The target is an archease domain-containing protein from Candidatus Melainabacteria bacterium, and the binder is a minibinder.

Target sequence: MHIDADLAPDLGFKVTAERLDKLFEETALALTNIIVDTHTVLRKETRKIELFSTNLDELMHAWLGEINYLFQYEGFLPGEFVVEISNDEAGGYRLNASASGEEIDGRDHEIHTKIKTTLVKEHQLERLDDGSWSASVYVYTSR

Starting binder sequence: ERERERERRERRRELAVFLYMLRDLFFYLKRRVPKETVLKKSQEFLDEDGDGVDEEVIEEAKELLKKLVDMSISEASKEFKEFIKEKVKEV

The two are predicted to dock like this:
Amino acid sequence: MHIDADLAPDLGFKVTAERLDKLFEETALALTNIIVDTHTVLRKETRKIELFSTNLDELMHAWLGEINYLFQYEGFLPGEFVVEISNDEAGGYRLNASASGEEIDGRDHEIHTKIKTTLVKEHQLERLDDGSWSASVYVYTSR
Amino acid sequence: ERERERERRERRRELAVFLYMLRDLFFYLKRRVPKETVLKKSQEFLDEDGDGVDEEVIEEAKELLKKLVDMSISEASKEFKEFIKEKVKEV
Repeated sequence: MHIDADLAPDLGFKVTAERLDKLFEETALALTNIIVDTHTVLRKETRKIELFSTNLDELMHAWLGEINYLFQYEGFLPGEFVVEISNDEAGGYRLNASASGEEIDGRDHEIHTKIKTTLVKEHQLERLDDGSWSASVYVYTSR
Repeated sequence: ERERERERRERRRELAVFLYMLRDLFFYLKRRVPKETVLKKSQEFLDEDGDGVDEEVIEEAKELLKKLVDMSISEASKEFKEFIKEKVKEV
């Protein structure tokens, strides 16, 4: 696989799942595990997220941005995600999700790294021949 | 020549990451706060975290944000994507 050297990520990961909803759940969990061991996160509070896009790559991009900024802007660490994606009548995809977790506490959570942003390249979220789904995500971190 | 290409590549990467960070912040806020606050906070990011970014790019981004804040998220997302591609390519 050739990576565009101009946009080389600090980290990359790939997720495969049988259903699109599960793909989004597992991708968010993978991203969060870059920040913190999600095993250490209690499910005290829930945040709701609603997104819409006509393009799945853009939907995934928005999803990961929302997750990152729950941590960066609000100090919220999610440990579990429940995602439901439906098709809109006008075309496109609507995501309704809950992220369950807790506010960061330096005594309880060891932060591994901070994420600046992510990139989901065009056609890197796709349905595979066996009907499952795959997403590849580039991650840019603070040094 | 090779050194100039490496420097140019690094500048492209730094610019791309910066603009992606702006995009993520802008849309996170747009879903949650009034337009005036979206603009204020996004412009603060440009002014405070834009060290090393060409002033012309910073000003163009500010003008873009003013346009995008009144658009739907879907339309704004497409415009933002094209802006980032264009600015990174120009480096």

Every structure, contact and ranking described here is computed, not measured, so each statement about binding is a prediction.

### Design 1: positions 20, 32, 41 and 77

Q: The starting binder is the first running best. The mutations are Tyr20→Ser + Arg32→Trp + Lys41→Ile + Ser77→Arg. On the binder's helix 1, Tyr20 packs against Thr117 and Leu119 on target strands, and Arg32 forms salt bridges with Glu66 and Glu74 on target helices. Lys41, on helix 2, only grazes the target's Tyr73, and Ser77, on helix 4, lies near the target's Glu58. How does the set compare?

A: It is far inferior by the score, and the starting binder stays the running best. The model gives no dependable placement, so no new contacts can be read. One likely factor is that Trp32 has no positive charge to offer two target glutamates, but four mutations arrive together and none can be singled out.

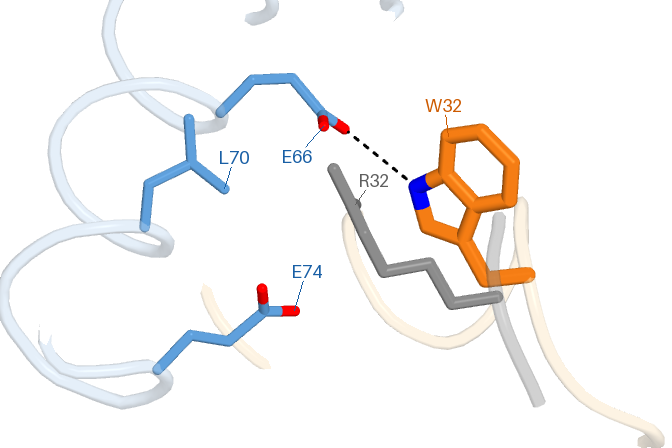
Close-up of Arg32→Trp, with the old side chain in gray, the new one in orange and the target's Glu66, Leu70 and Glu74 in blue. Dashes in these pictures mark polar contacts in a single prediction; the discussion ignores those that don't recur across predictions.

### Design 2: positions 12, 13, 24 and 78

Q: Now Arg12→His + Arg13→Tyr + Asp24→Lys + Lys78→Asn is tried on the starting binder. Arg12 pairs with the target's Asp6. Arg13 forms a salt bridge with Asp10, hydrogen-bonds to the backbone of Ala8 and packs on Tyr140, all on the target. Asp24 hydrogen-bonds to the target's Thr117 and packs on its Tyr69, while Lys78, on helix 4, has no lasting contact. What follows?

A: By the score this design is far inferior, and it is set aside. Its placement is again too uncertain for contacts to be read. The mutations weaken or remove positive charge facing target aspartates and reverse the charge at position 24, which may explain the drop, though not which mutation matters most.

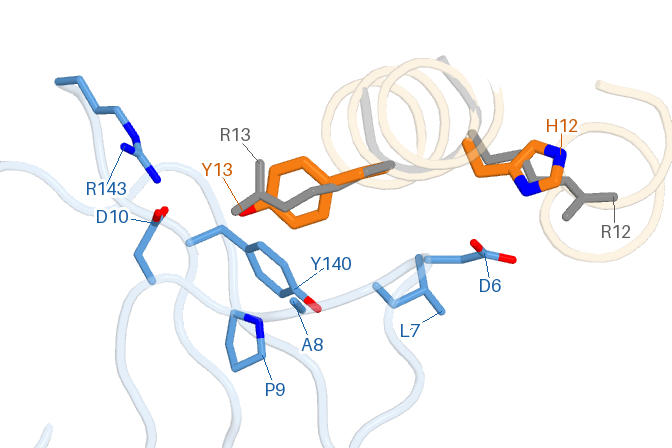
Close-up of Arg13→Tyr and Arg12→His, laid onto the earlier design's pose, with the target's Asp6, Leu7, Ala8, Pro9, Asp10, Tyr140 and Arg143.

### Design 3: positions 31 and 81

Q: The running best is still the starting binder, and the mutations are Arg31→Tyr + Lys81→Glu. Arg31, on helix 1, packs on the target's Leu51 and forms a salt bridge with its Glu66. Lys81, on helix 4, forms a salt bridge with the target's Glu122. Can a ring and an acid stand in for two basic residues?

A: The pair is inferior by the score and is not kept. Tyr31 finds no lasting contact, Glu81 comes only marginally close to the target's His2, and the binder's Met21 loses its packing on Thr117. Both mutations remove a positive charge that faced a target glutamate, a plausible reason for the loss, with the two shares unseparated.

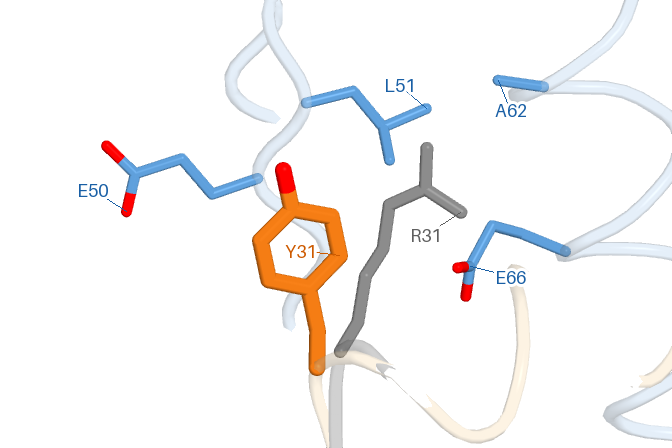
Close-up of Arg31→Tyr with the target's Glu50, Leu51, Ala62 and Glu66.

### Design 4: positions 9, 27, 32 and 85

Q: Arg9→Phe + Phe27→Trp + Arg32→Leu + Lys85→Tyr makes the binder more hydrophobic. In the starting binder, still the running best, Arg9 packs on and pairs with the target's Asp6, Phe27 lightly touches Glu66, Arg32 pairs with Glu66 and Glu74, and Lys85, on helix 4, has no lasting contact. Does the added hydrophobic surface pay?

A: Far inferior by the score, the design is dropped. Yet it does gain contacts: Phe9 packs on the target's Asp6, Leu7 and Ala8, Trp27 on His61, and Tyr85 on Met1 and Ile3, while the binder's Ser77 now packs on Glu58. Leu32 holds nothing, and the binder's Leu29 lets go of Tyr73. Perhaps the new packing does not repay the lost charge pairs; the individual effects remain mixed.

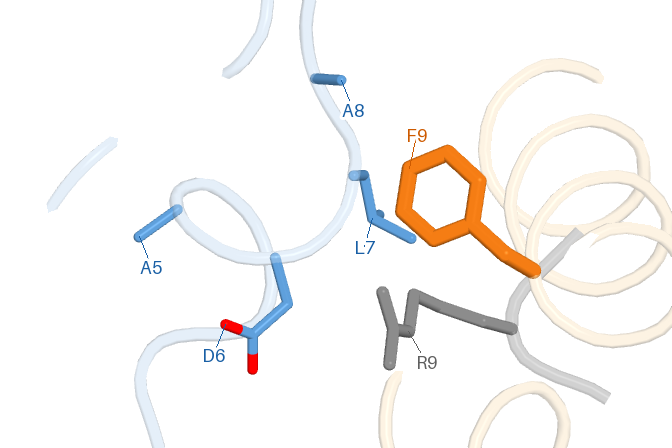
Close-up of Arg9→Phe with the target's Ala5, Asp6, Leu7 and Ala8.

### Design 5: position 20

Q: A single mutation, Tyr20→Leu, is made in the starting binder. Tyr20 sits on helix 1 and packs on the target's Thr117 and Leu119. What happens when the ring and its hydroxyl give way to a smaller, aliphatic side chain?

A: This design is superior by the score and becomes the running best, so Leu20 is carried forward. Leu20 keeps the packing on Thr117 but not on Leu119, and the binder's Leu29 loses Tyr73. The listed contacts shrink, so they do not explain the gain.

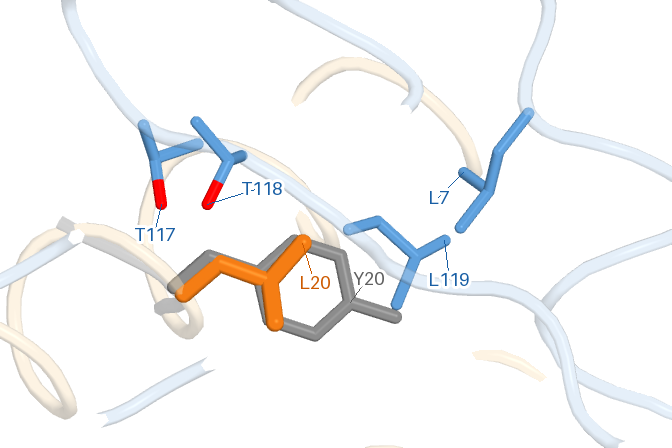
Close-up of Tyr20→Leu with the target's Leu7, Thr117, Thr118 and Leu119.

### Design 6: positions 17, 20, 42 and 74

Q: To the running best with Leu20, the mutations Val17→Phe + Leu20→Tyr + Ser42→Ala + Ser74→Lys are applied; the second restores the original tyrosine. Val17 packs on the target's Tyr140 and Leu20 on its Thr117. Ser42, on helix 2, has no lasting contact, and Ser74, on helix 4, skims the target's Phe52, Ser53 and Thr54. Is there room for two rings on helix 1?

A: The set proves far inferior by the score, so Val17 and Leu20 both stay. No placement is reliable enough to show what the new side chains touch. Excess bulk at positions 17 and 20 is a reasonable suspicion, but this design cannot divide the blame.

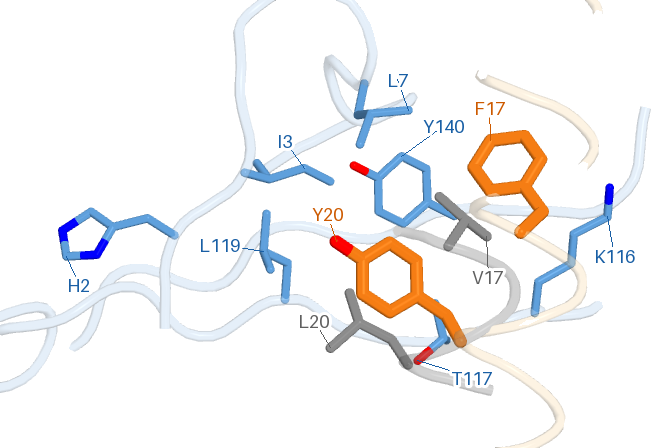
Close-up of Val17→Phe and Leu20→Tyr with the target's His2, Ile3, Leu7, Lys116, Thr117, Leu119 and Tyr140.

### Design 7: position 31

Q: Arg31→Met is tested alone on the running best. Arg31 packs on the target's Leu51, a strand residue, and forms a salt bridge with Glu66 on a target helix. Methionine can still pack, but it has no charge. Is packing enough?

A: Without the arginine, the design is far inferior by the score, and Arg31 remains. Met31 does pack, on the target's Leu51 and Ala62, while the binder's Asp24 loses its packing on Tyr69. The likeliest reason is the missing positive charge opposite Glu66.

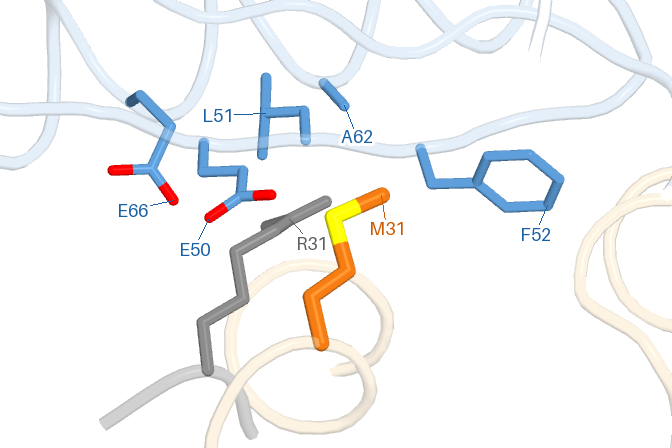
Close-up of Arg31→Met with the target's Glu50, Leu51, Phe52, Ala62 and Glu66.

### Design 8: position 81

Q: Lys81→Arg exchanges one basic side chain for another on helix 4. In the running best, Lys81 makes only slight contact with the target's Glu122. Does arginine do more here?

A: The two designs are level by the score, and the running best keeps Lys81. Arg81 forms a salt bridge with a different target acid, Glu58. The positive charge is unchanged, which may be why the ranking hardly moves.

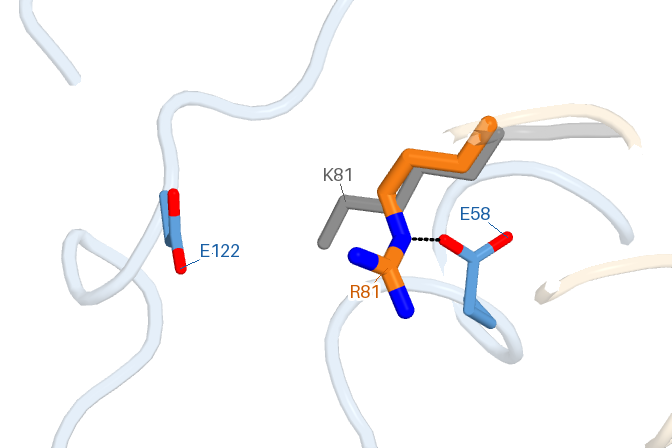
Close-up of Lys81→Arg with the target's Glu58 and Glu122.

### Design 9: position 90

Q: Glu90→Gln removes a negative charge near the end of the binder, on helix 4. Glu90 has no lasting contact with the target in the running best. Does the charge matter?

A: Level by the score, the mutation is not adopted. Gln90 has no lasting contact either, although the binder's Leu25 loses its packing on Tyr73. A residue that does not meet the target probably has little direct influence on the interface.

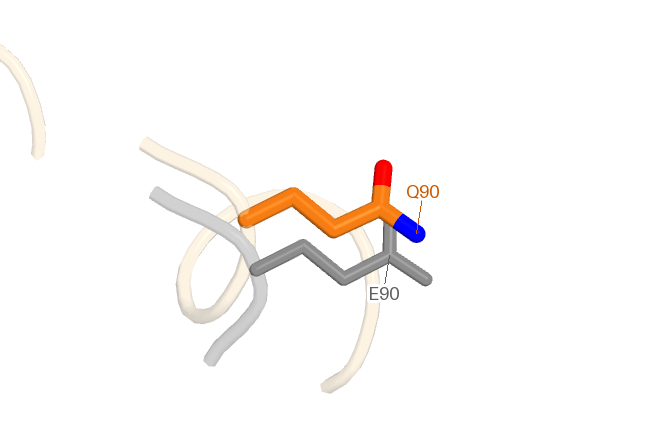
Close-up of Glu90→Gln, where no target residue is close enough to be drawn.

### Design 10: position 29

Q: Leu29→Val trims an aliphatic side chain on helix 1. In the running best, Leu29 has no lasting target contact, having lost Tyr73 when Leu20 came in. Does the shorter chain change anything?

A: Nothing separates this design from the running best by the score, so Leu29 is retained. Val29 comes no more than marginally close to the target's Tyr73. Both side chains are nonpolar and neither has a firm contact, which fits the flat result.

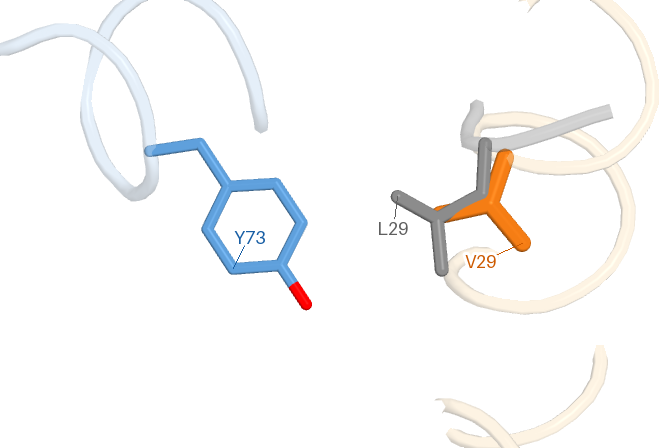
Close-up of Leu29→Val with the target's Tyr73.

### Design 11: positions 13, 25, 78 and 84

Q: The mutations are Arg13→Gln + Leu25→Met + Lys78→Gln + Ile84→Met. In the running best, Arg13 pairs with the target's Asp10, hydrogen-bonds to the backbone of Ala8 and packs on Leu7 and Tyr140. Leu25 packs on the target's Tyr69 and Tyr73. On helix 4, Lys78 is merely near the target's Thr54, and Ile84 has no lasting contact. What does losing the Asp10 pair cost?

A: No clear cost appears: the set is level by the score, and the running best stands unchanged. Gln13 keeps only the hydrogen bond to the backbone of Ala8. Met25 just reaches Tyr69, Gln78 has no lasting contact, and Met84 approaches Ile3. The backbone of the binder's Leu20 gains a hydrogen bond to Thr117. The contacts do not say why so much loss leaves the ranking flat, and a cost at one position could be hidden by a gain at another.

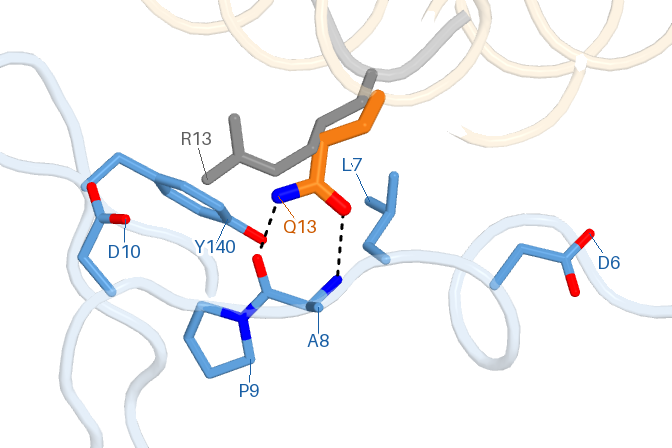
Close-up of Arg13→Gln with the target's Asp6, Leu7, Ala8, Pro9, Asp10 and Tyr140.

### Design 12: position 28

Q: Tyr28→Val replaces a large ring on helix 1 with a small aliphatic side chain. Tyr28 packs on the target's Glu66, Tyr69 and Tyr73 and hydrogen-bonds to Glu74, all on target helices. Can valine make up for that?

A: Superior by the score, this design becomes the running best, and Val28 is carried forward. Val28 still packs on Glu66 and Tyr69, and the binder's Leu29 and Arg32 now pack on Tyr69 too. In exchange, Arg23 loses its hydrogen bond to the backbone of Thr118, and Asp24 its packing on Tyr69. The smaller side chain may leave room for its neighbors at Tyr69.

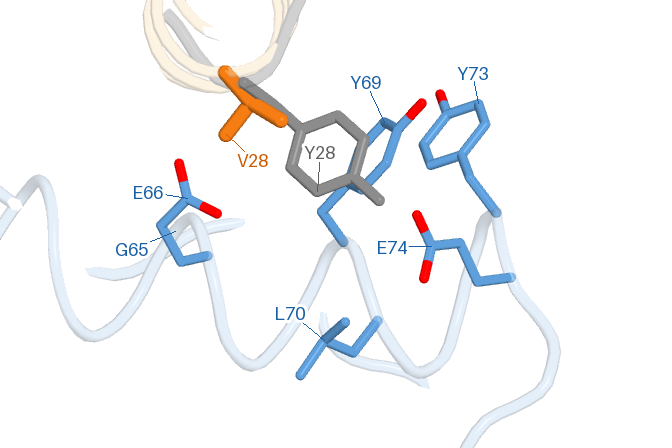
Close-up of Tyr28→Val with the target's Gly65, Glu66, Tyr69, Leu70, Tyr73 and Glu74.

### Design 13: position 29

Q: With Val28 in place, Leu29 packs on the target's Tyr69. Leu29→Gln swaps this nonpolar side chain for a polar one. Does the position need to be greasy?

A: By the score the two are level, and Leu29 stays in the running best. Gln29 forms a hydrogen bond to Tyr69 in place of the packing. Tyrosine offers both a ring and a hydroxyl, so it can plausibly suit either kind of partner.

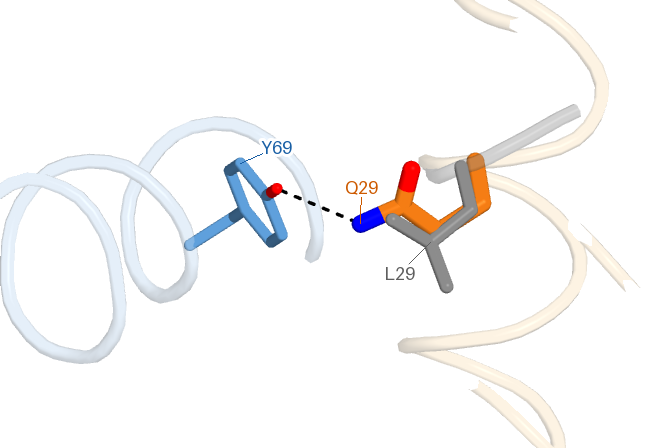
Close-up of Leu29→Gln with the target's Tyr69.

### Design 14: positions 24 and 29

Q: Asp24→Asn + Leu29→Gln adds one mutation to the previous one. In the running best, Asp24 hydrogen-bonds to the target's Thr117 and Leu29 packs on Tyr69. Asparagine is close in size to aspartate but uncharged. Does that difference count?

A: It appears to: the pair is inferior by the score and is rejected. Asn24 shifts to the target's Gly65, packing on it and hydrogen-bonding to its backbone, while Gln29 both packs on and hydrogen-bonds to Tyr69. Since Leu29→Gln alone is level, the loss points to Asp24→Asn, perhaps because the negative charge or the Thr117 contact is gone.

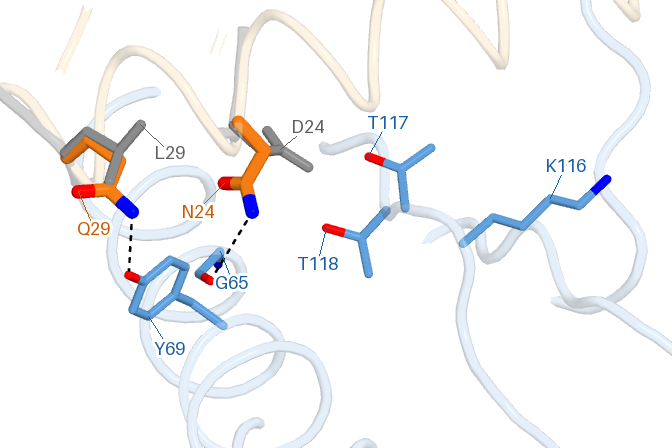
Close-up of Asp24→Asn and Leu29→Gln with the target's Gly65, Tyr69, Lys116, Thr117 and Thr118.

### Design 15: position 17

Q: Val17→Tyr puts a ring on helix 1 where valine packs on the target's Lys116 and Tyr140. Does the larger side chain find better partners?

A: It finds partners, yet the design is far inferior by the score, and Val17 stays. Tyr17 packs on the target's Leu119 and Tyr140 and hydrogen-bonds to the backbone of Ala8. Packing on Lys116 is lost, as is that of the binder's Met21 on Thr117. A ring is probably too bulky for this spot.

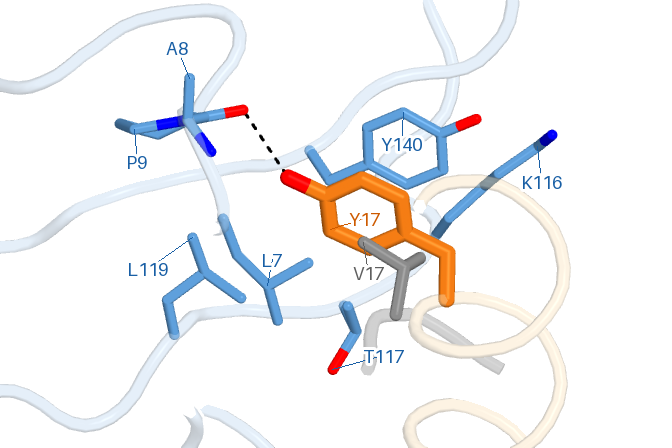
Close-up of Val17→Tyr with the target's Leu7, Ala8, Pro9, Lys116, Thr117, Leu119 and Tyr140.

### Design 16: positions 23 and 81

Q: Arg23→Gln + Lys81→Arg brings back the helix 4 arginine alongside a new mutation on helix 1. In the running best, Arg23 packs on and hydrogen-bonds to the target's His61, while Lys81 packs on Met1. What does the pair do?

A: The pair is superior by the score and becomes the running best, with Gln23 and Arg81 carried forward. Gln23 touches Met1 and His61 only lightly. Arg81 packs on Met1 and pairs with Glu58, the binder's Asp24 gains a hydrogen bond to His61, and Lys85 packs on His2. The new charge pair may help, but Lys81→Arg was level alone in an earlier background, so the credit stays with the pair.

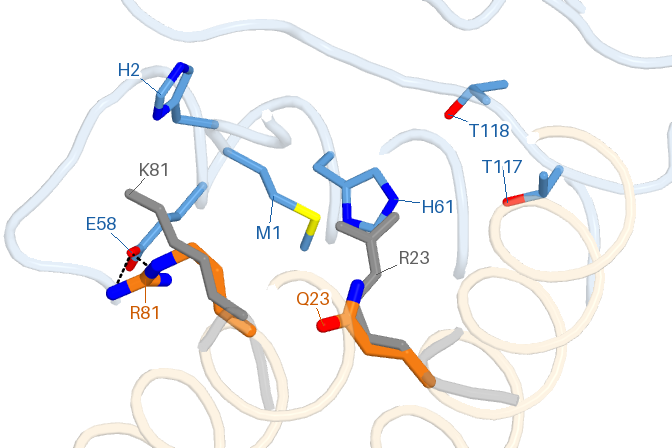
Close-up of Lys81→Arg and Arg23→Gln with the target's Met1, His2, Glu58, His61, Thr117 and Thr118.

### Design 17: positions 12, 23, 27 and 45

Q: The mutations are Arg12→Lys + Gln23→Tyr + Phe27→Met + Phe45→Leu. In the running best, Arg12 packs on the target's Ala5, Gln23 lightly touches Met1 and His61, Phe27 has no lasting contact, and Phe45, on helix 2, is only close to Tyr73. Where might such a set make itself felt?

A: Superior by the score, all four mutations enter the running best. The clearest new contact is Tyr23, which packs on the target's Met1 and His61. Lys12 merely skirts Ala5 and Leu7, Met27 and Leu45 have no lasting contact, and the binder's Arg81 adds packing on Glu58. An aromatic side chain suits Met1 and His61, a likely but unisolated source of the gain.

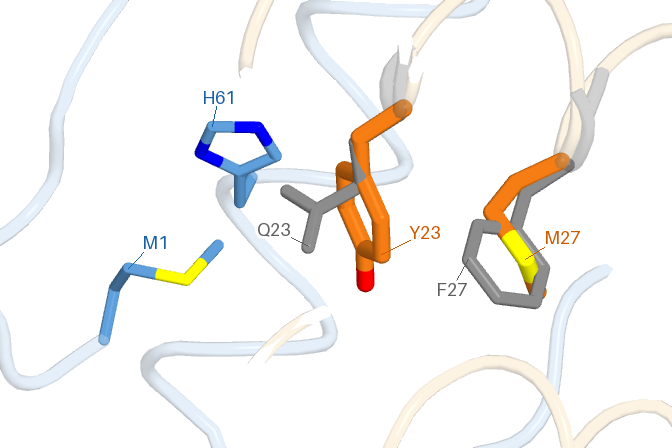
Close-up of Gln23→Tyr and Phe27→Met with the target's Met1 and His61.

### Design 18: position 74

Q: Ser74→Gln lengthens a polar side chain on helix 4. Ser74 has no lasting target contact in the running best. Does extra reach help?

A: The design is level by the score, and Ser74 remains. Gln74 does pack on the target's Phe52, but one added contact at the margin seems to bring no predicted benefit.

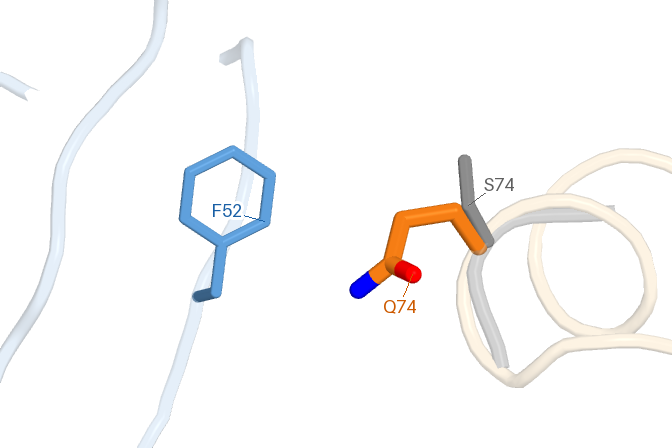
Close-up of Ser74→Gln with the target's Phe52.

### The overall best

The overall best is the design that gained Lys12, Tyr23, Met27 and Leu45, on top of Leu20, Val28 and Arg81. It is far superior to the starting binder by the score.

Final binder sequence: ERERERERRERKRELAVFLLMLYDLFMVLKRRVPKETVLKKSQELLDEDGDGVDEEVIEEAKELLKKLVDMSISEASKEFREFIKEKVKEV

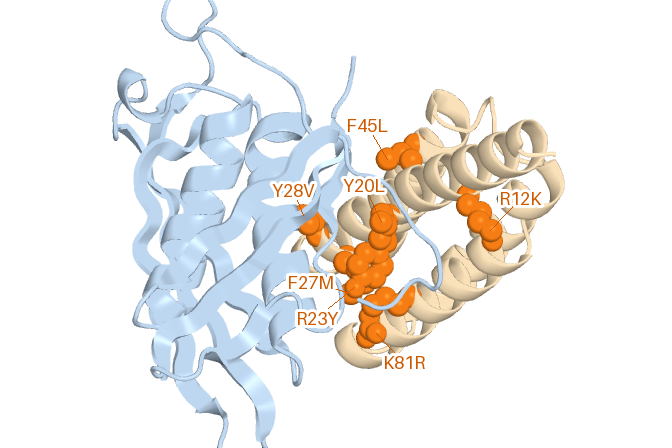
The whole final complex, with the target in pale blue, the binder in pale orange and the side chains that differ from the start as orange spheres.

### What this target wants from a binder

The predictions favor a binder whose helix 1 carries most of the interface, with helix 4 supporting it at the target's first residues and Glu58.

Arginine is the clearest need at position 31, where it faces Glu66 and Leu51: methionine alone is far inferior, and tyrosine fails as part of a pair. Arg32, also facing Glu66, is worth keeping, though its replacements were tested only in groups. Arg13 reaches Asp10, Ala8 and Tyr140, but the evidence is mixed, since a set containing glutamine there is level. Asp24 should keep its acid, which meets Thr117 and His61 in the final design.

Size matters as much as charge. Position 17 wants a small valine against Lys116 and Tyr140, not a ring. Leucine at 20 and valine at 28 each outrank tyrosine when tested alone. Position 23 is different: tyrosine packs on Met1 and His61 there, within a favorable set. Position 29 is tolerant, with leucine, valine and glutamine ranking alike.

On helix 4, a basic residue suits position 81. Arginine can pair with Glu58, while glutamate belongs to a pair that ranks lower. Positions 74 and 90 offer little by the mutations tried alone.

What to avoid, then, is giving up positive charge opposite the target's acids, or adding bulk along helix 1 merely to collect contacts. Several designs gain packing and still rank far lower, so a new contact is best judged by what it displaces.